# Designing a minibinder against a HicB-like antitoxin

A phenylalanine on one of the target's strands sits in the middle of this site, with a second phenylalanine on a short helix nearby. The target is a HicB-like antitoxin domain-containing protein from Secundilactobacillus, and the binder is a 91-residue minibinder.

Target sequence: MQRVVYPAIFDPTAVINHIQVTVPDVPSVKVLGTNNADAVSKASDAIGKALAKTTEVPVPSAPFELTVEAGQSINFIVLDLDEYRESAN

Starting binder: NNNKKKEVKPSKELEELVEEFKKKAEEAKEILKKSKLSKEEREEIKNSLEDIINEIAEKLEESPGYYVEIPAEKVQAQQEIIKKLKELEKQ

In silico complex, binder last:
Amino acid sequence: MQRVVYPAIFDPTAVINHIQVTVPDVPSVKVLGTNNADAVSKASDAIGKALAKTTEVPVPSAPFELTVEAGQSINFIVLDLDEYRESAN
Amino acid sequence: NNNKKKEVKPSKELEELVEEFKKKAEEAKEILKKSKLSKEEREEIKNSLEDIINEIAEKLEESPGYYVEIPAEKVQAQQEIIKKLKELEKQ
């Protein structure tokens, strides 16, 4: 089991009635959720799919290394990569 | 298909760690107003803030399906403290 953790930037101001999630350590990930729980779930799935075909994963950033703006927040996204690697192959 | 998704819940227990982080950052700002800080005092400030963030991440890793939100103002407070500590190291 390979469990990974990445900080994600949650922005409730980018799209009305949505939370935009970006993951600086996995730049291909950009999702929209309708609430925090939905945004976390979609970000986890997107990270898993993005990293499914990789054997090496990005080193997670510390939150103080991220650029965040007023009104935004950080959530840590935890996922089990093995679930995505099985479906990828 | 939504019934196949993993359940995701807010972690109210970890919200207390986020409040502790805020208190530590405020205390650090007061300490940094002093003109003389030892290397050990600067490292202690840096480490105490990093330790809380790492504890949040570790607890979330142990508790899949939970989350906790860290507002930008708390992150920015830490960033200002780290930036100031780095400036003092260059003196």
């Amino acid at each position: 089991m390979q469990r990974v953790v990445y900080p994600a930037i949650f922005d409730p101001t980018a799209v009305i009635n949505h939370i935009q999630v970006t993951v600086p350590d996995v730049p291909s990930v950009k999702v929209l959720g309708t609430n925090n729980a939905d945004a976390v779930s979609k970000a986890s799935d997107a990270i898993g799919k993005a990293l499914a075909k990789t054997t090496e994963v990005p080193v997670p950033s510390a939150p103080f290394e991220l650029t965040v703006e007023a009104g935004q927040s950080i959530n840590f996204i935890v996922l089990d990569l093995d679930e995505y690697r099985e479906s990828a192959n | 298909n939504n019934n196949k998704k993993k359940e995701v819940k807010p972690s109210k227990e970890l919200e207390e760690l986020v409040e502790e982080f805020k208190k530590k950052a405020e205390e650090a700002k007061e300490i940094l107003k002093k003109s003389k800080l030892s290397k050990e005092e600067r490292e202690e400030i840096k480490n105490s803030l990093e330790d809380i963030i790492n504890e949040i991440a570790e607890k979330l890793e142990e508790s899949p399906g939970y989350y906790v939100e860290i507002p930008a103002e708390k992150v920015q407070a830490q960033q200002e403290i780290i930036k100031k500590l780095k400036e003092l190291e260059k003196q």

Nothing here is measured: the structures and their outcomes are all computed.

At the start, the binder's second helix covers that strand residue, target F76. The following loop pairs backbone to backbone with target I74, and the third helix lies against the other phenylalanine, target F64. Each trial changes the incumbent, meaning the best design so far.

## Trial 1

K6->Y puts an aromatic ring in the binder's N-terminal loop, where the lysine has no steady target contact. Relative to the incumbent, this variant is predicted to bind far worse. It has no dependable modelled pose, and with no lysine contact to lose, the contacts don't explain why.

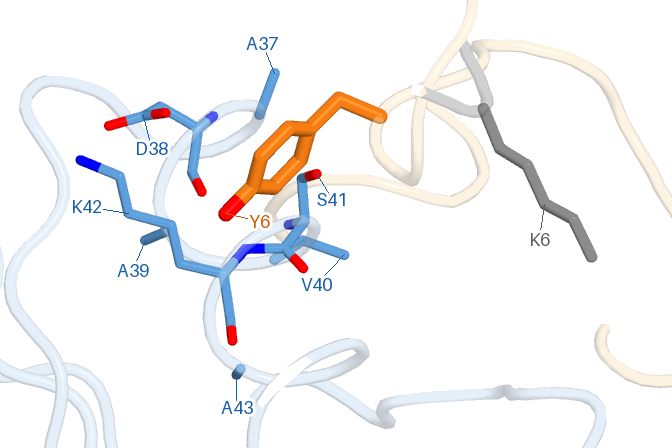
K6->Y laid onto the incumbent's pose near target D38, V40 and S41, with the old side chain gray, the new one orange and target residues blue. Throughout, dashed lines are the polar contacts of just the one model drawn; the text goes by what most predictions agree on, which may be fewer bonds.

## Trial 2

The changes are A57->K + E61->K + A72->R + Q78->E. In the binder's second helix, A57 touches target F76, while E61 rests against target R3 and V5, with a backbone hydrogen bond to R3. In the third, A72 touches target V68 and pairs with the backbone of target Q72, and Q78 meets target F64.

In a word, the prediction is "better", and this becomes the incumbent. K57, K61 and E78 keep their predecessors' partners. R72 gives up target Q72, instead hydrogen-bonding to the backbone of target V68 and lying along target V68, E69 and A70. Binder E69 and Q76 lose their hydrogen bonds to target N36 and V68, respectively. No single change can take the credit.

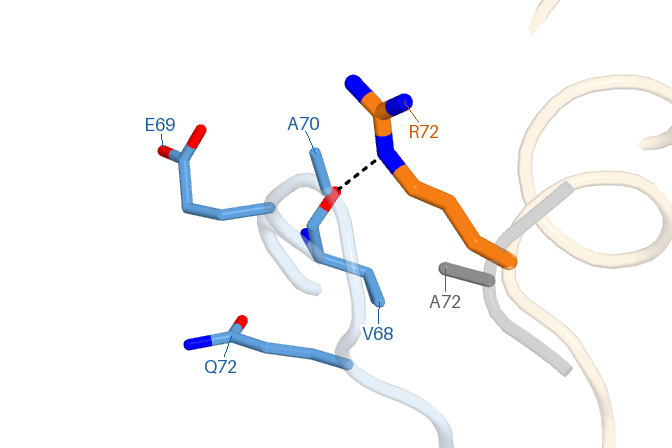
A72->R beside target V68, E69, A70 and Q72.

## Trial 3

Y67->M replaces a binder loop tyrosine that lies against N36, A37 and V40 on a target helix. The computed verdict is strongly detrimental, and the complex cannot be placed reliably. Perhaps this version of the loop needs a broad, rigid ring to settle against the helix, and flexible methionine falls short.

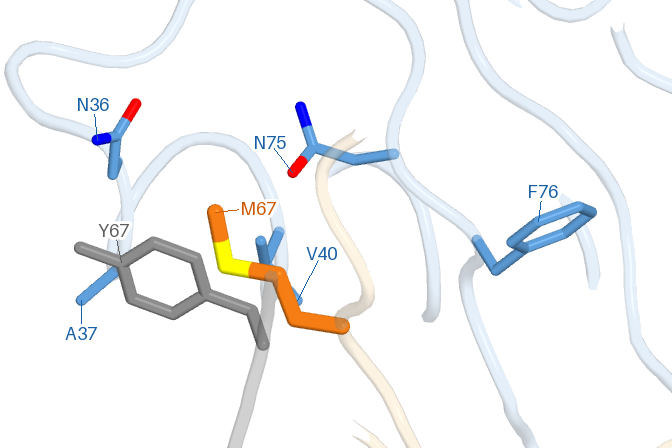
Y67->M with target N36, A37, V40, N75 and F76.

## Trial 4

In V68->N + V75->Q + E78->Y, binder V68 only grazes target I74, N75 and F76, V75 sits against target V68 and I74, and E78 touches target F64. We'd expect binding to be much weaker than the incumbent's. No clear pose emerges. I suspect the polar glutamine at 75, which faces hydrophobic partners, but the changes cannot be separated.

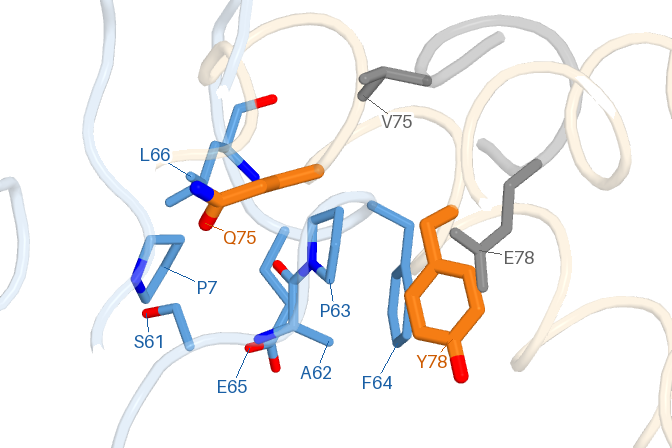
V75->Q + E78->Y laid onto the incumbent's pose near target P63, F64 and L66.

## Trial 5

K57->L swaps the binder lysine lying against target F76 for a branched hydrophobic residue. Against the incumbent, its predicted binding is much worse, with no trustworthy placement. Leucine beside phenylalanine looks reasonable, and the contacts offer no explanation. Since both alanine and lysine are accommodated, leucine's branching may be the difficulty.

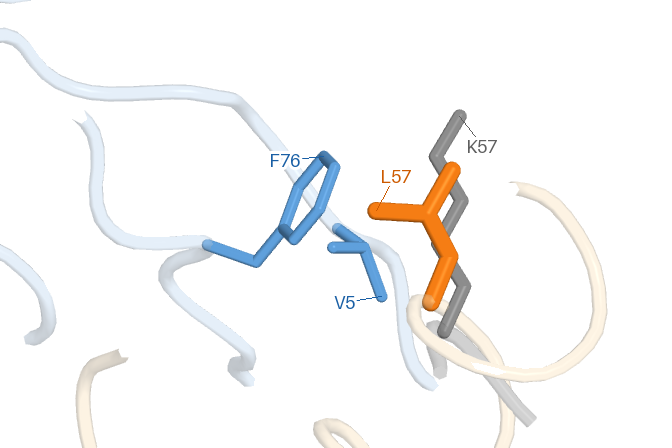
K57->L laid onto the incumbent's pose beside target V5 and F76.

## Trial 6

The changes are I56->F + V68->Y + R72->K + E78->L. Binder I56 touches target F76, V68 skims the same strand, R72 hydrogen-bonds to the backbone of target V68, and E78 meets target F64. I'd sum up the prediction as "far worse". The binder's position is left uncertain. Two new rings may crowd the area around target F76, though neither is tested alone.

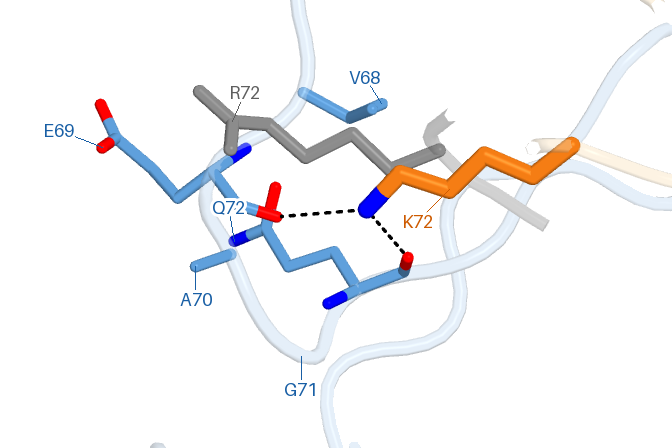
R72->K with target V68, E69, A70 and Q72.

## Trial 7

L60->V + R72->M + I82->V alters binder L60 on target F76, R72 along the target's V68 to A70 loop, and I82 on target F64. The predicted verdict is heavily unfavorable, without a credible pose. The shorter valines may fail to reach their phenylalanines, and methionine cannot donate arginine's side-chain hydrogen bonds; any of these could contribute.

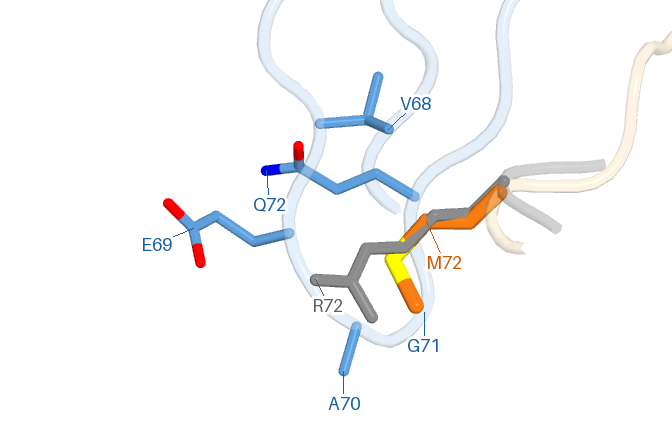
R72->M with target V68, E69, A70 and Q72.

## Trial 8

Next is V8->F + Y67->P + E69->S + I70->Q. Binder V8 and Y67 share target A37 and V40, E69 hydrogen-bonds to target S73, and I70 pairs with the backbone of target I74 while touching F76. We'd expect far weaker binding than the incumbent's, and the model settles on no arrangement. Proline could distort the loop, and glutamine brings a polar group up to target F76, but the cause is unresolved.

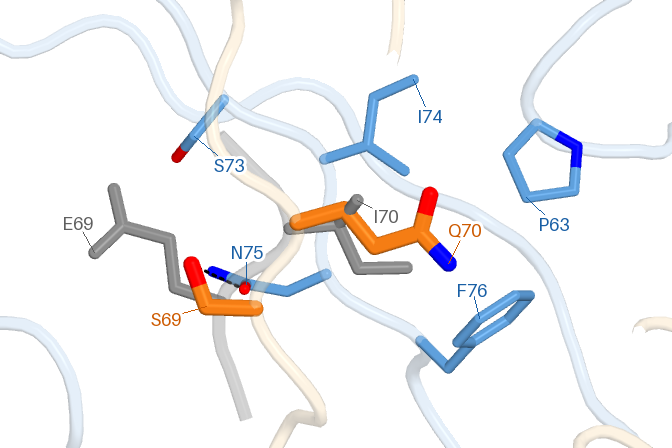
I70->Q + E69->S near target S73, I74, N75 and F76.

## Trial 9

P64->N + I70->L + V75->T changes binder P64 against target R3, I70 against target I74 and F76, and V75 against target V68 and I74. This variant is expected to bind far worse than the incumbent; its pose is unreliable. Losing proline may loosen the loop, leucine favors strand geometry less than isoleucine does, and threonine adds a hydroxyl to a hydrophobic contact. Their individual costs are unknown.

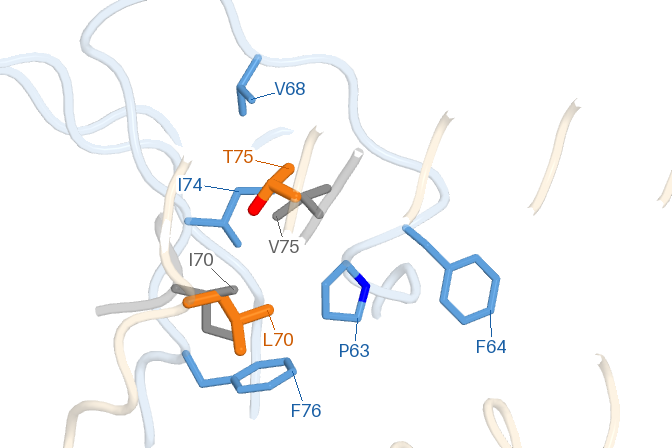
I70->L + V75->T near target P63, V68, I74 and F76.

## Trial 10

A25->L enlarges a residue in the binder's first helix that has no steady contact with the target. My word for the computed result is "better", and the change is carried forward. L25 makes no steady target contact either. It may fill space between the binder's helices and steady the fold, though the interface contacts can't tell us that.

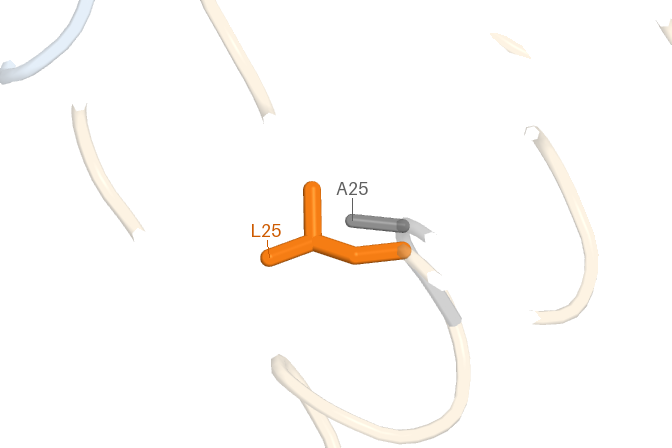
A25->L, with no target residue close enough to draw.

## Trial 11

In L17->E + D51->E + V68->A, neither binder L17 nor D51 has a steady target contact, and V68 just brushes target I74 to F76. The modelled verdict is detrimental.

A68 gains a backbone hydrogen bond with target F76, and binder E69 gains packing and a backbone hydrogen bond with target N75, while K61 loses its packing against target R3. Extra strand pairing does not ensure a better prediction. Possibly a charge replacing L17 unsettles the binder's fold.

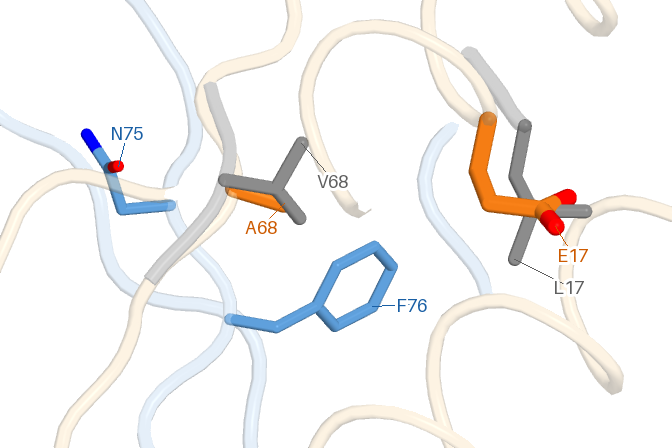
V68->A + L17->E, with target N75 and F76.

## Trial 12

R72->A restores the binder's original residue. The arginine currently lies along target V68 to A70, hydrogen-bonding to the backbones of target V68 and E69. We'd expect binding to be stronger than the incumbent's, so this variant takes over.

A72 again touches target V68 and Q72 and pairs with the latter's backbone. Binder E69 and Q76 recover their hydrogen bonds to target N36 and the target V68 backbone, and Y67 gains contact with target A37, although K61 loses packing on target R3. A small side chain probably lets the backbones approach closely. The gain in trial 2 therefore likely came from the other changes.

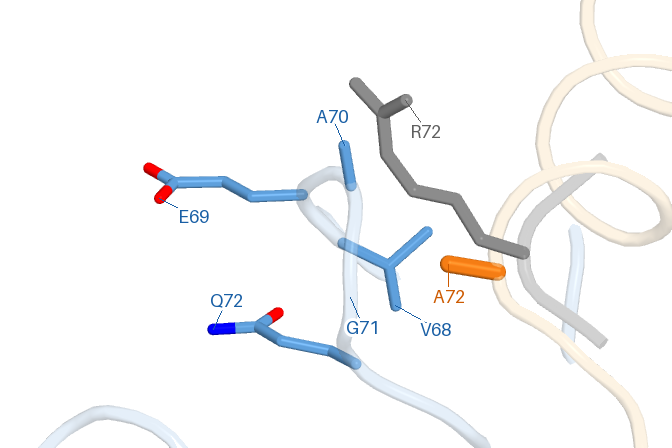
R72->A beside target V68, E69, A70 and Q72.

## Trial 13

Y67->M returns, now in a binder carrying L25 and A72, with the tyrosine against target N36, A37 and V40. Relative to the incumbent, it is predicted to bind worse. This time a pose holds: M67 keeps target N36 and V40 but trades A37 for N75, and binder E69 loses its hydrogen bond to target N36. The loss is milder than in trial 3, suggesting that methionine's fit depends on the rest of the binder.

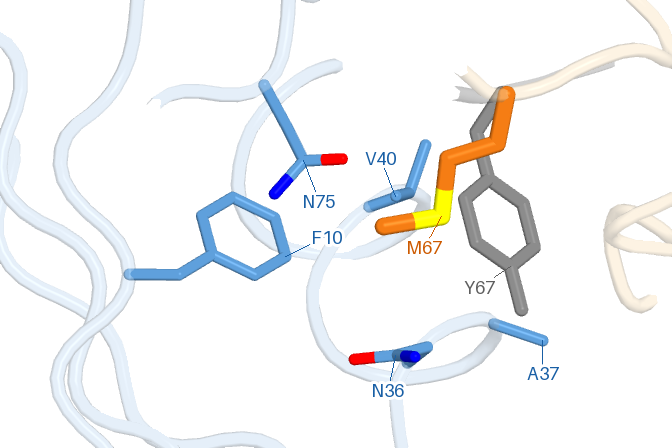
Y67->M with target N36, A37, V40 and N75.

## Trial 14

The changes are I53->N + K61->R + Y67->R. Binder I53 sits on target P63 and F76, K61 touches target V5 and makes a backbone hydrogen bond to R3, and Y67 covers target N36, A37 and V40. Briefly put, the prediction is "much worse".

N53 and R61 hardly reach the target, and R67 leaves the helix to hydrogen-bond with target N75. Binder V8 loses target A37, and E69 its bond to target N36. New packing by binder L60, V68 and E69 on target V5, F76 and N75, respectively, does not compensate. The likely problem is polar groups replacing hydrophobic cover.

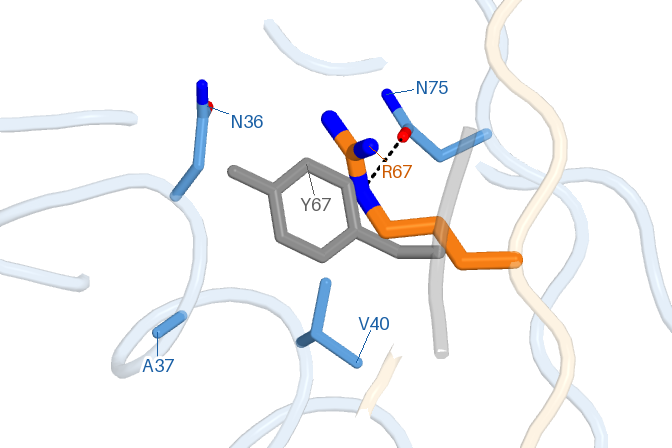
Y67->R with target N36, A37, V40 and N75.

## Trial 15

L60->V + Y67->L + A72->R + I82->E touches several parts of the interface: binder L60 meets target F76, Y67 the N36 to V40 helix face, A72 target V68 and Q72, and I82 target F64. The computed verdict is severely detrimental, with no convincing pose. Arginine presumably reverses the gain of trial 12, and a carboxylate probably substitutes poorly for I82, but the blame cannot be apportioned.

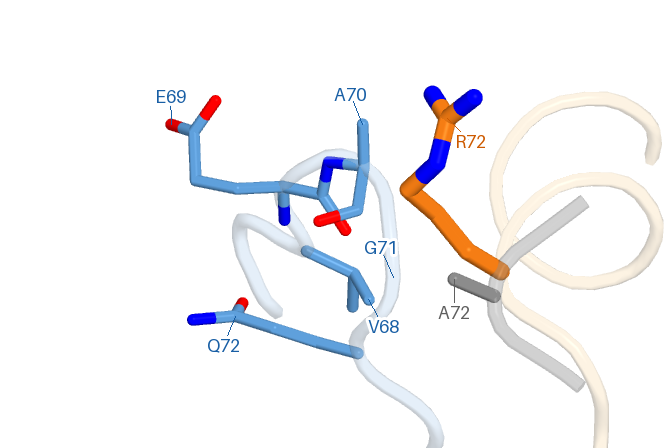
A72->R with target V68, E69, A70 and Q72.

## Trial 16

In G65->K + Y67->M + K74->A, binder G65 and K74 have no steady target contacts, while Y67 lies against target N36, A37 and V40. We'd expect stronger binding than the incumbent's, and all three changes are kept.

Here M67 retains the tyrosine's partners, including target A37. K65 and A74 make no steady contacts, but binder K6 gains hydrogen bonds involving backbone with target S41 and V78. Since methionine alone is unfavorable, one or both companions probably make the difference. Replacing glycine might stiffen the loop, and alanine might stabilize the third helix.

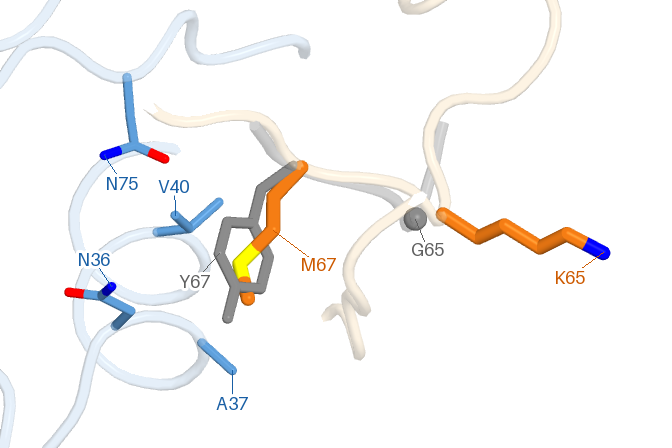
Y67->M + G65->K, with target N36, A37, V40 and N75.

## Trial 17

The changes are K5->E + E69->K + Q76->L + E78->K. Binder K5 forms a salt bridge with target D38, E69 hydrogen-bonds to target S73, Q76 bonds to the backbone of target V68, and E78 touches target F64. The variant is predicted to bind far worse than the incumbent, and no firm pose is found. Glutamate at 5 would be expected to repel target D38, and leucine cannot make glutamine's hydrogen bond, though neither effect is isolated.

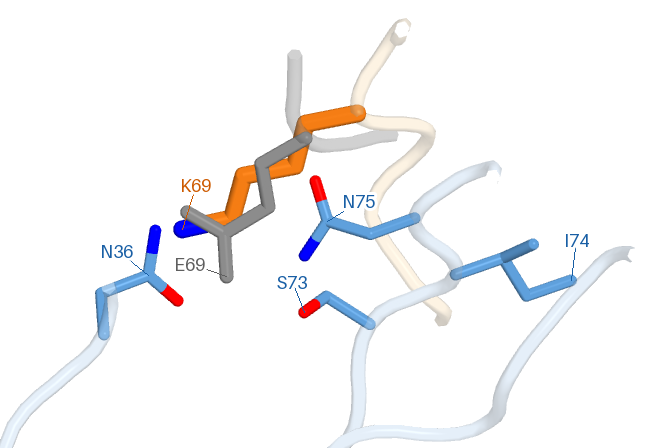
E69->K near target N36, S73, I74 and N75.

## The best design

The best design comes from trial 16 and is predicted to bind far better than the start, with a confidently modelled interface. It carries A25->L + A57->K + E61->K + G65->K + Y67->M + K74->A + Q78->E.

Final binder: NNNKKKEVKPSKELEELVEEFKKKLEEAKEILKKSKLSKEEREEIKNSLEDIINEIKEKLKESPKYMVEIPAEAVQAEQEIIKKLKELEKQ

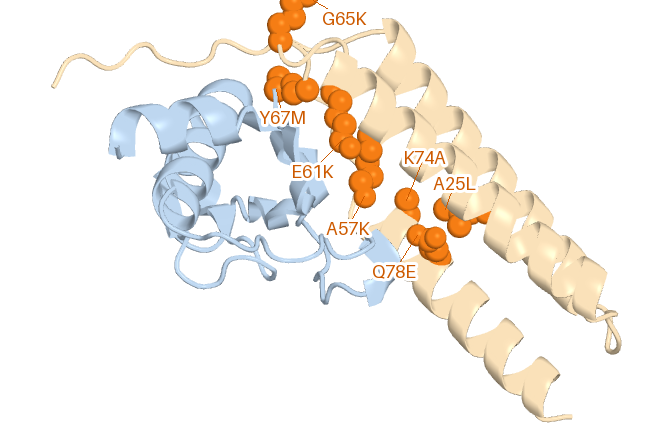
The final complex, with the target pale blue, the binder pale orange and side chains that differ from the start as orange spheres.

## What this target wants

The predictions favor hydrophobic cover for both target phenylalanines: binder I53, I56, L60 and I70 around F76, and I82 on F64, with V75 against target P63, V68 and I74. Long polar side chains suit the margins, with binder K57 and K61 near target V5, and E78 and Q79 beside target F64.

They also favor close backbone pairing, binder I70 with target I74 and A72 with target Q72, where alanine does better than arginine. The best design supports this with binder E69 bonding to target S73, Q76 and Q79 to the target's backbone, and K5 pairing with target D38. Target A37 and V40 take binder V8 and a sizeable hydrophobic residue at 67: tyrosine, or methionine when accompanied by K65 and A74. Away from the interface, leucine is preferred to alanine at binder position 25.

The predictions disfavor tyrosine at binder position 6 and leucine at 57. Shrinking the central hydrophobic residues, making them polar, or reversing the charges at binder 5, 69 and 78 also looks risky, although that evidence comes only from combined changes.